# A nanobody interface with the sulfur carrier protein ThiS

Target sequence (ThiS): MTDTISITLNGERHVLARPTTARDLVSGLVDKDIAVDGTSVDGTRLGIALAVDGEVIRRGKWSDFTLAEGHSVDIVTAVQGG

Starting nanobody (VHH): QVQLVESGGGLVQAGGSLRLSCTASGRTSSIFAMAWFRQAPGKERDRVSAINMILGTTWYHDSVKGRFTISRDNAKNTVYLQMNSLKPEDTAVYYCAANTLLGFRNWRGYDYWGQGTQVTVSS

Predicted structure:
């Protein structure tokens, strides 16, 4: 009896379990364990910025942000070398 | 509902190459990642390679790095696994899988599976 939510991720509809935090979303996207502060446990750089409904969610706040039905999520990868 | 159809398996000599294809149909917009898994008799199913449909990033199991390449054709909803320098140890049933469960990791996120295609590498 797990409820789901529907979000838009980079313009495409996706279904998530309820509840899913931004940290959970990123962890699933990159297939890596993500620490509470938003860093990868294995020490690699993620190179990701995340915004919800146009507002950037800082890496340190990912674990505190719970996604909701209808959220518009944008994931942007950082430019290497810059 | 998502359906996955694999093709391209077969028998090949060691050192040879095969290209596997997996075409997705149905509600494909829900797929955020696709992967190839393999399972040899008596062994656990292992993830061989994956491609993130959102980020475009790829992942390879250490045993296939440098020999296998995963790629995609978004217009055809198809991913490919180019397998070069094949070894007898690569002999397995290869499965295409799709991950539509964001927030889940590893095999737990792969909720749709193809029927599998046999790859046999003779010495």

The site on ThiS spanned strand residues, including L9, H14 to A17 and I75, and a helix bearing L25, G28 and L29. At the start, the nanobody's CDR loops lay against this largely nonpolar surface, and its framework R47 formed a salt bridge with target D31. Numbering runs sequentially along each chain, without an antibody scheme.

All structures and binding effects here come from computation, not experiment. Each variant was made from, and compared with, the best design so far, called the reference.

## The loops around the target helix

The first variant combined S29Q and R105W. Binder S29 had grazed target E12, R13 and H14, while R105 had no steady partner. Predicted affinity declined. No reliable pose emerged, and the sparse original contacts did not explain the loss.

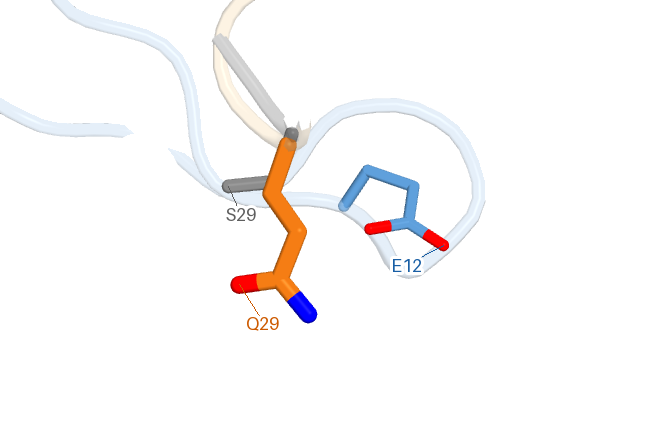
S29Q near target E12, with the variant laid onto the earlier pose (old side chain gray, new one orange, target residues blue). These views use one predicted model apiece and draw its polar contacts as dashes; the text follows the consensus of the predictions, so the two can differ.

I54T and L55F changed CDR2, where I54 had rested on target L9 and L29, and L55 on target I75. The variant was predicted to hold ThiS more loosely than the reference. Its placement was uncertain, but threonine may have offered too little nonpolar surface, or phenylalanine too much bulk.

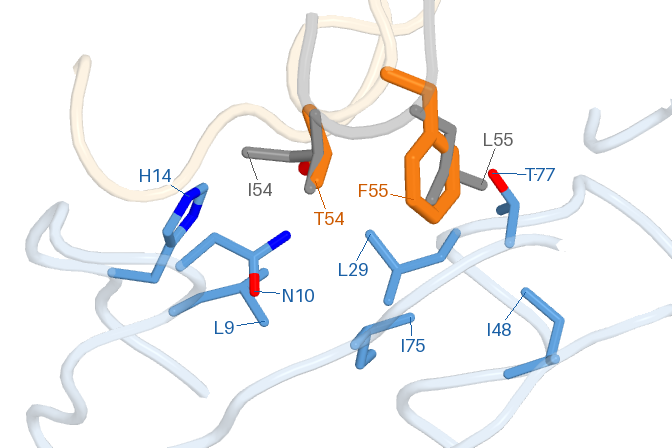
I54T and L55F with target L9, L29, I48, I75 and T77.

N52G replaced a side chain hydrogen-bonded to the backbone of target L29, and F104P replaced a ring lying against target A17. Together they greatly improved modelled binding, and the variant became the reference. The pose shifted: G52 had no steady contact and P104 only brushed the target, but binder F32 gained packing against target H14, V15 and L16. Smaller side chains may have let the nanobody settle onto that strand, though neither mutation was tested alone.

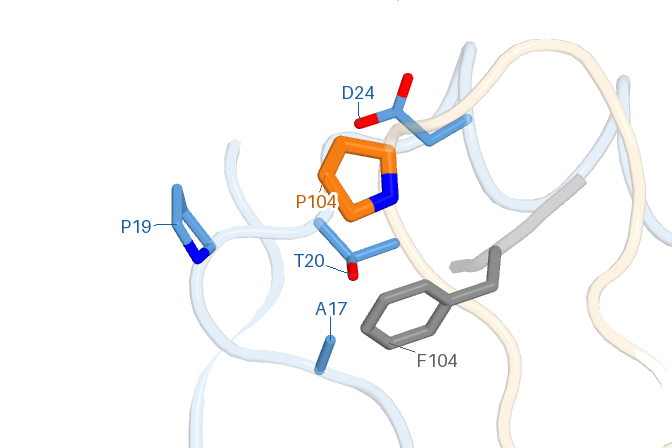
F104P near target A17, P19, T20 and D24, with the old binder laid onto the new pose.

L55Y and L102F exchanged two leucines for aromatics. L55 had contacted target L29, I75 and T77; L102 had lain against target L25, G28 and L29 and shared a backbone hydrogen bond with target A17. The pair was predicted to be strongly affinity-lowering. No dependable pose was found, perhaps because the rings were too large for spaces that suited leucine.

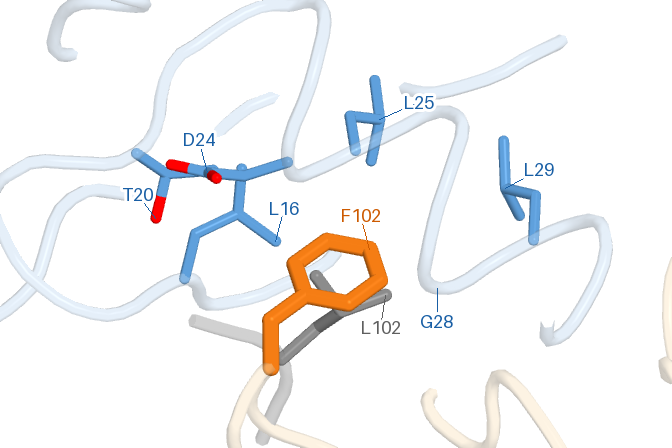
L102F with target L16, L25, G28 and L29.

G52S and T57S altered a glycine with no steady partner and a threonine resting on target V30. Adding them was expected to tighten binding, and both entered the reference. S52 grazed target L29 and S57 hydrogen-bonded to its backbone, while binder L102 lost contact with target L25. The new bond may have contributed.

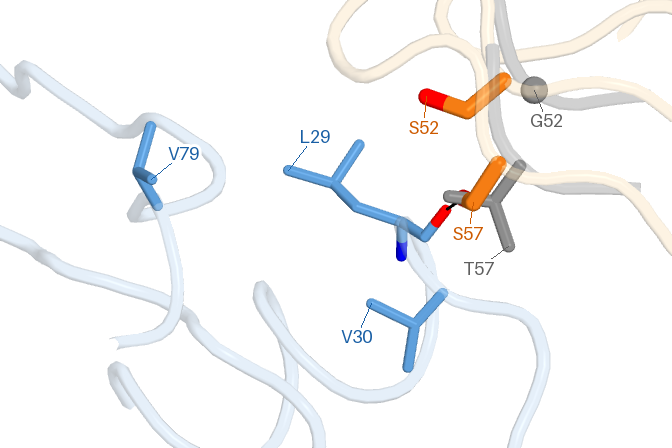
G52S and T57S beside target L29 and V30.

## The nonpolar core and its rim

L101K and L102A changed CDR3. L101 had covered target V15 and L16, while L102 had touched target G28 and L29 and bonded to the backbone of target A17. The mutations were computed to strongly disfavor complex formation. The pose was unresolved; a charge on a nonpolar patch and a shortened side chain could each have cost packing.

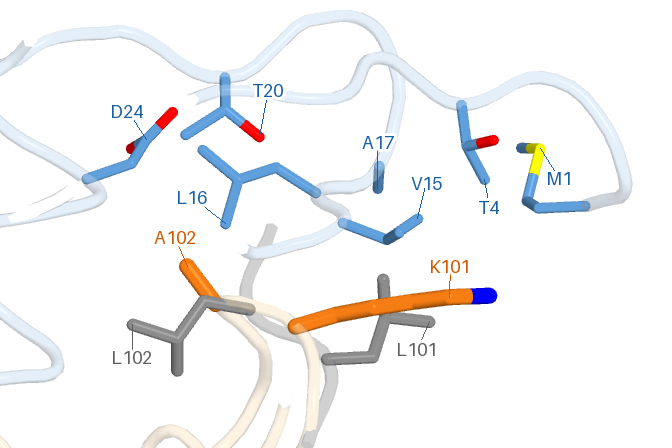
L101K and L102A near target V15, L16 and A17.

S30V came with F32G in CDR1. S30 had skimmed target R13 and H14, whereas F32 had nestled among target L9, H14, V15, L16 and L29. Predicted affinity fell steeply. The variant could not be placed reliably, and loss of the well-packed ring seemed the likelier cause.

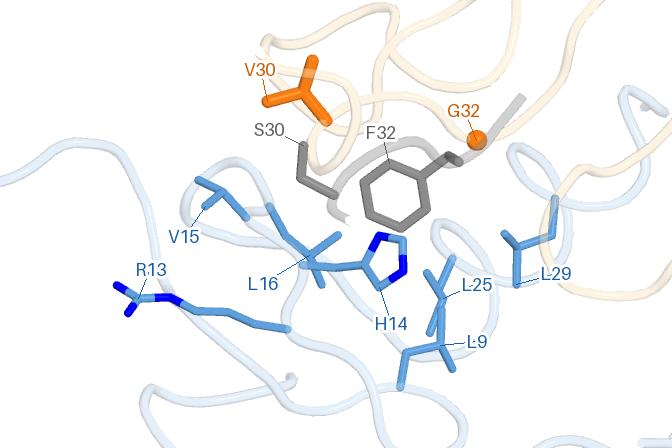
S30V and F32G with target L9, R13, H14, V15, L16 and L29.

S57T restored threonine where serine had bonded to the backbone of target L29, and G109D changed a residue with no steady contact. In the model, this binder held ThiS more loosely than the reference. T57 kept the bond and D109 found no partner. Binder S29 lost its packing on target E12 while CDR3 gained some on the helix, so the contacts gave no clear explanation.

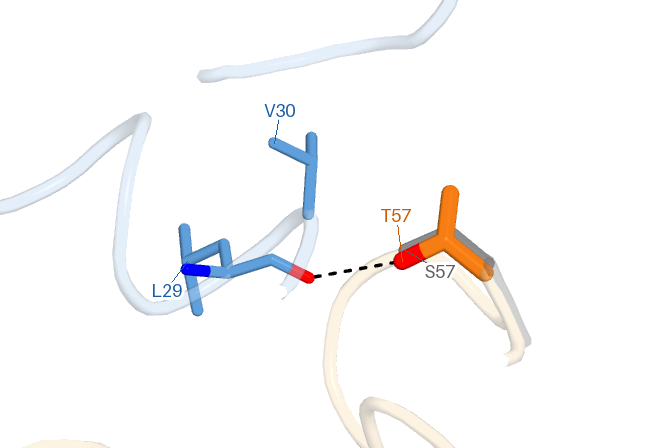
S57T beside target L29 and V30.

S52E and L55W enlarged two CDR2 residues. S52 had lightly touched target L29, and L55 had sat against target L29, I75, V76 and T77. The mutations severely impaired predicted binding. No trustworthy pose resulted; either side chain may have crowded the surface around target L29.

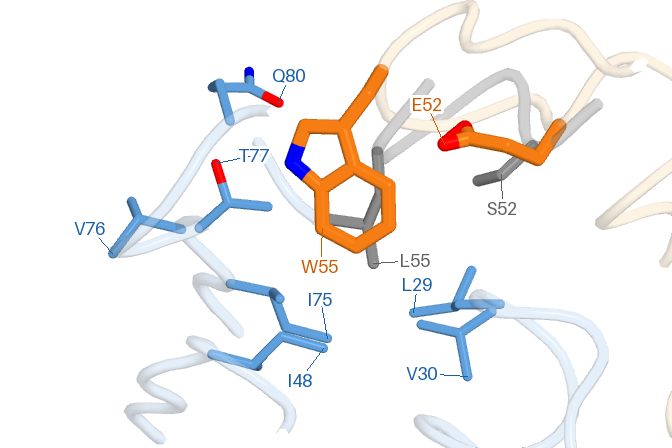
S52E and L55W with target L29, V30, I75, V76 and T77.

F32D replaced the ring lying between the target's H14 strand and L29, and G103T a glycine grazing target A17, T20 and D24. The calculation classed the variant as strongly affinity-lowering. Its pose was uncertain, but burying aspartate among nonpolar residues would plausibly be costly.

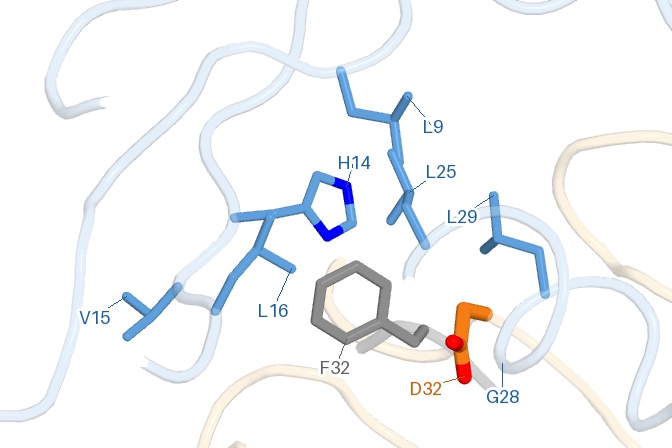
F32D among target L9, H14, V15, L16 and L29.

## CDR1 and the target strand

S29K was paired with S52G. Binder S29 had touched target E12 and made a backbone hydrogen bond to target H14, while S52 had brushed target L29. Binding was expected to be tighter, and this variant became the reference. K29 kept both interactions, and binder S57 traded its hydrogen bond for packing on target V30. Lysine may have complemented the acidic E12, although no salt bridge was seen and glycine's share was not isolated.

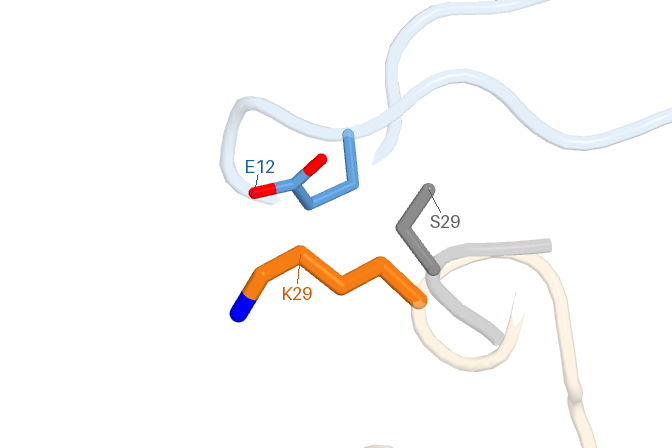
S29K beside target E12.

S30N and F32L changed a serine skimming target R13 and H14 and the ring contacting target L9, H14, L16 and L29. They were predicted to disfavor complex formation heavily. No convincing pose was obtained. If F32L was responsible, nonpolar character alone could not replace the ring's size and flat shape.

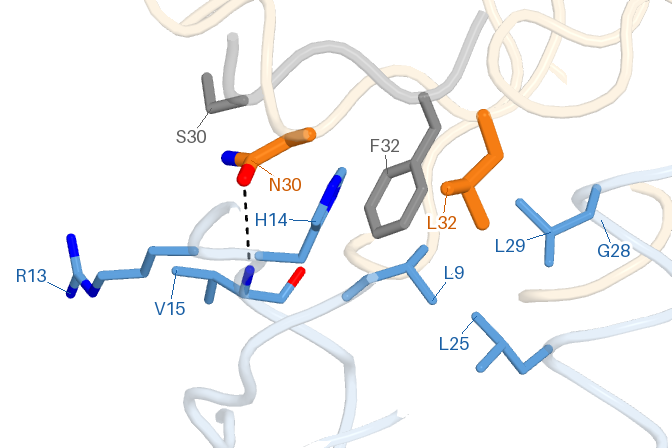
S30N and F32L near target L9, R13, H14 and L29.

F32N replaced the same ring, while W59Y replaced a tryptophan leaning on target D31. Computed affinity dropped sharply. In a shifted pose, N32 bonded to the backbone of target G28, Y59 had no steady contact, and the backbone hydrogen bonds to target H14 and A17 disappeared. One or both original rings probably helped keep the binder aligned along the strand.

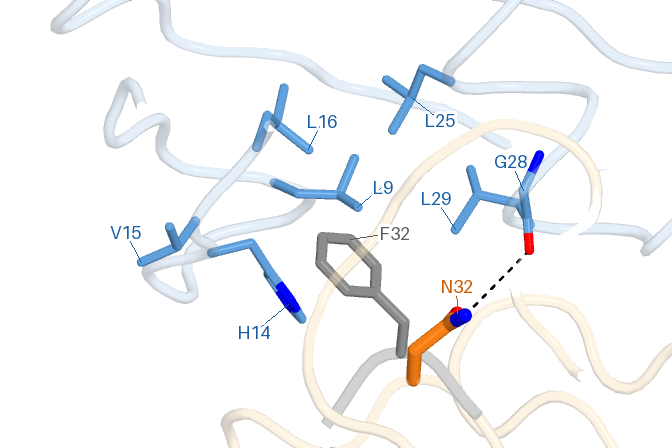
F32N with target L9, H14, L16, G28 and L29.

## The CDR2 and CDR3 flanks

G52R and W107N changed a glycine just touching target L29 and a tryptophan resting on target A17. The modelled hold on ThiS was far looser than the reference's. The pose moved, with R52 packing against target V30 and bonding to its backbone, but also approaching the like-charged target K32. N107 made only glancing contacts, and binder L55 lost target I75. Crowding, repulsion or the missing tryptophan could each have mattered.

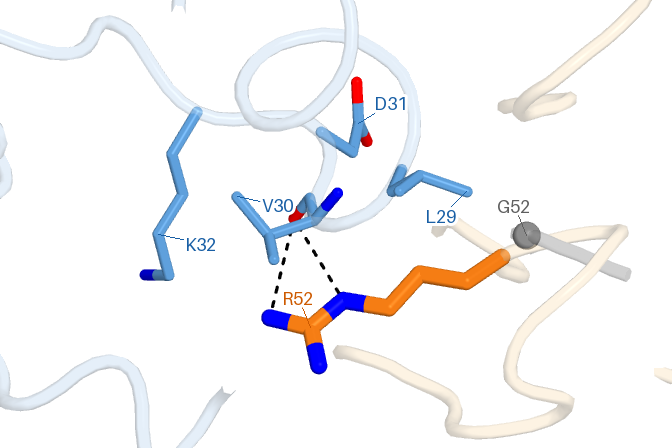
G52R near target L29, V30, D31 and K32.

W59E and L102M replaced the tryptophan on target D31 and the leucine on target G28 and L29. They greatly impaired computed binding. E59 sat against the similarly negative D31, a plausible penalty. M102 kept the backbone bond to target A17, added one to target V15, and packed against target L16 and G28 but no longer L29.

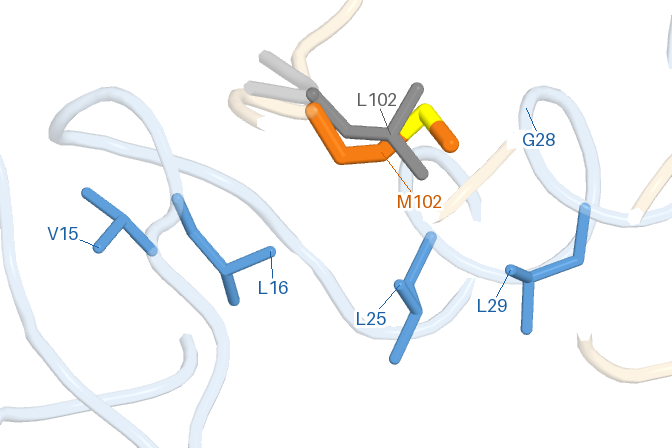
L102M with target V15, L16, G28 and L29.

L55W was next combined with T100M. L55 had fitted among target L29, I48, I75, V76 and T77, and T100 had grazed target V15. The variant was predicted to be strongly affinity-lowering. As with the earlier L55W variant, no reliable pose emerged, suggesting that tryptophan overfilled the space.

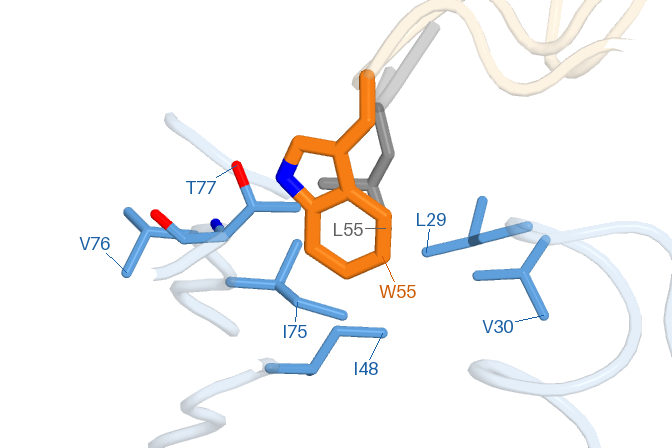
L55W near target L29, I48, I75, V76 and T77, with the variant laid onto the earlier pose.

K29S reverted the lysine lying on target E12, and G103S changed the glycine skimming target A17, T20 and D24. Adding them was expected to weaken binding. S29 kept the backbone bond to target H14 but lost E12, and S103 only brushed target A17. This fitted a benefit from lysine, though CDR3 contacts also rearranged, with L102 leaving target L29.

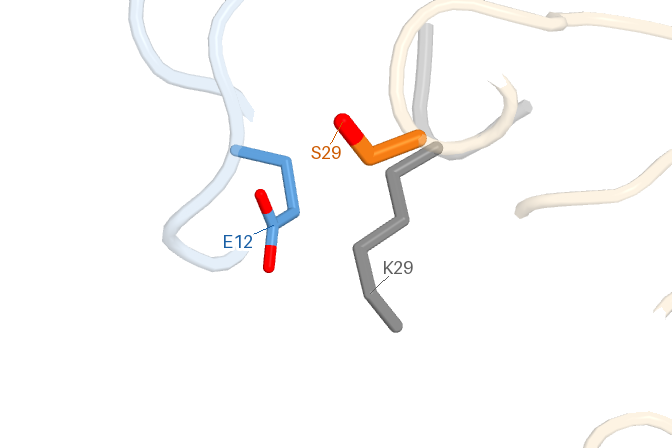
K29S beside target E12.

I31A and L55D altered an isoleucine in slight contact with target H14 and the leucine seated among target L29, I48 and I75 to T77. In the calculation they strongly disfavored complex formation. The pose was unresolved; a carboxylate was probably ill suited to this mostly nonpolar patch.

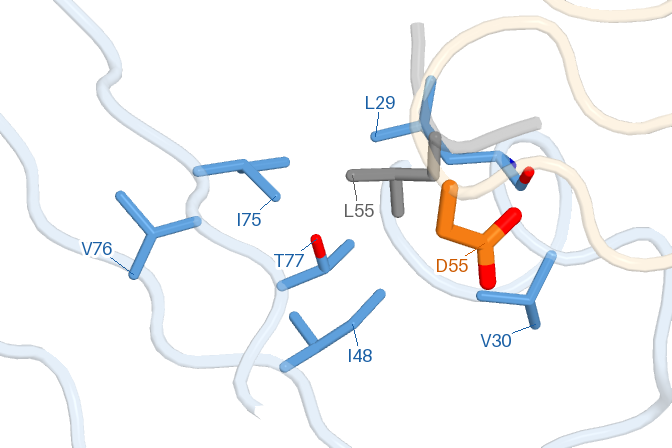
L55D among target L29, I48, I75, V76 and T77.

## The interface as a whole

The best design carried S29K, N52G, T57S and F104P. It was predicted to bind far better than the starting nanobody, and its interface was modelled with confidence.

Final sequence: QVQLVESGGGLVQAGGSLRLSCTASGRTKSIFAMAWFRQAPGKERDRVSAIGMILGSTWYHDSVKGRFTISRDNAKNTVYLQMNSLKPEDTAVYYCAANTLLGPRNWRGYDYWGQGTQVTVSS

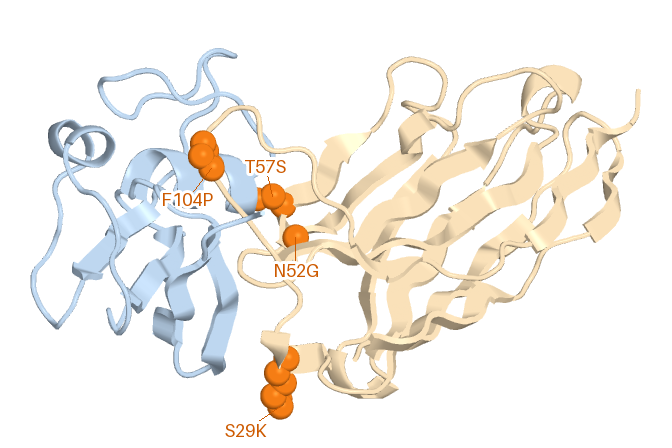
The final complex, with ThiS pale blue, the nanobody pale orange and side chains that differ from the start as orange spheres.

The predictions favored a nonpolar core on the binder: phenylalanine at 32 against target L9, H14, L16 and L29, I54 on target L9 and L29, leucine at 55 against target I48 and I75 to T77, and leucines at 101 and 102 spanning strand and helix. Backbone hydrogen bonds from binder 29 and 102 reached target H14 and A17. Around that core, the favored binder had lysine at 29 beside target E12, small residues at 52 and 57, glycine and proline at 103 and 104, W107 on target A17, and R47 and W59 at target D31.

Because mutations came in pairs, these single-position preferences remain inferences. The predictions argued against replacing binder F32 or L102, putting aromatics or a charge at 55, placing large charged residues at 52, or setting an acidic residue opposite target D31.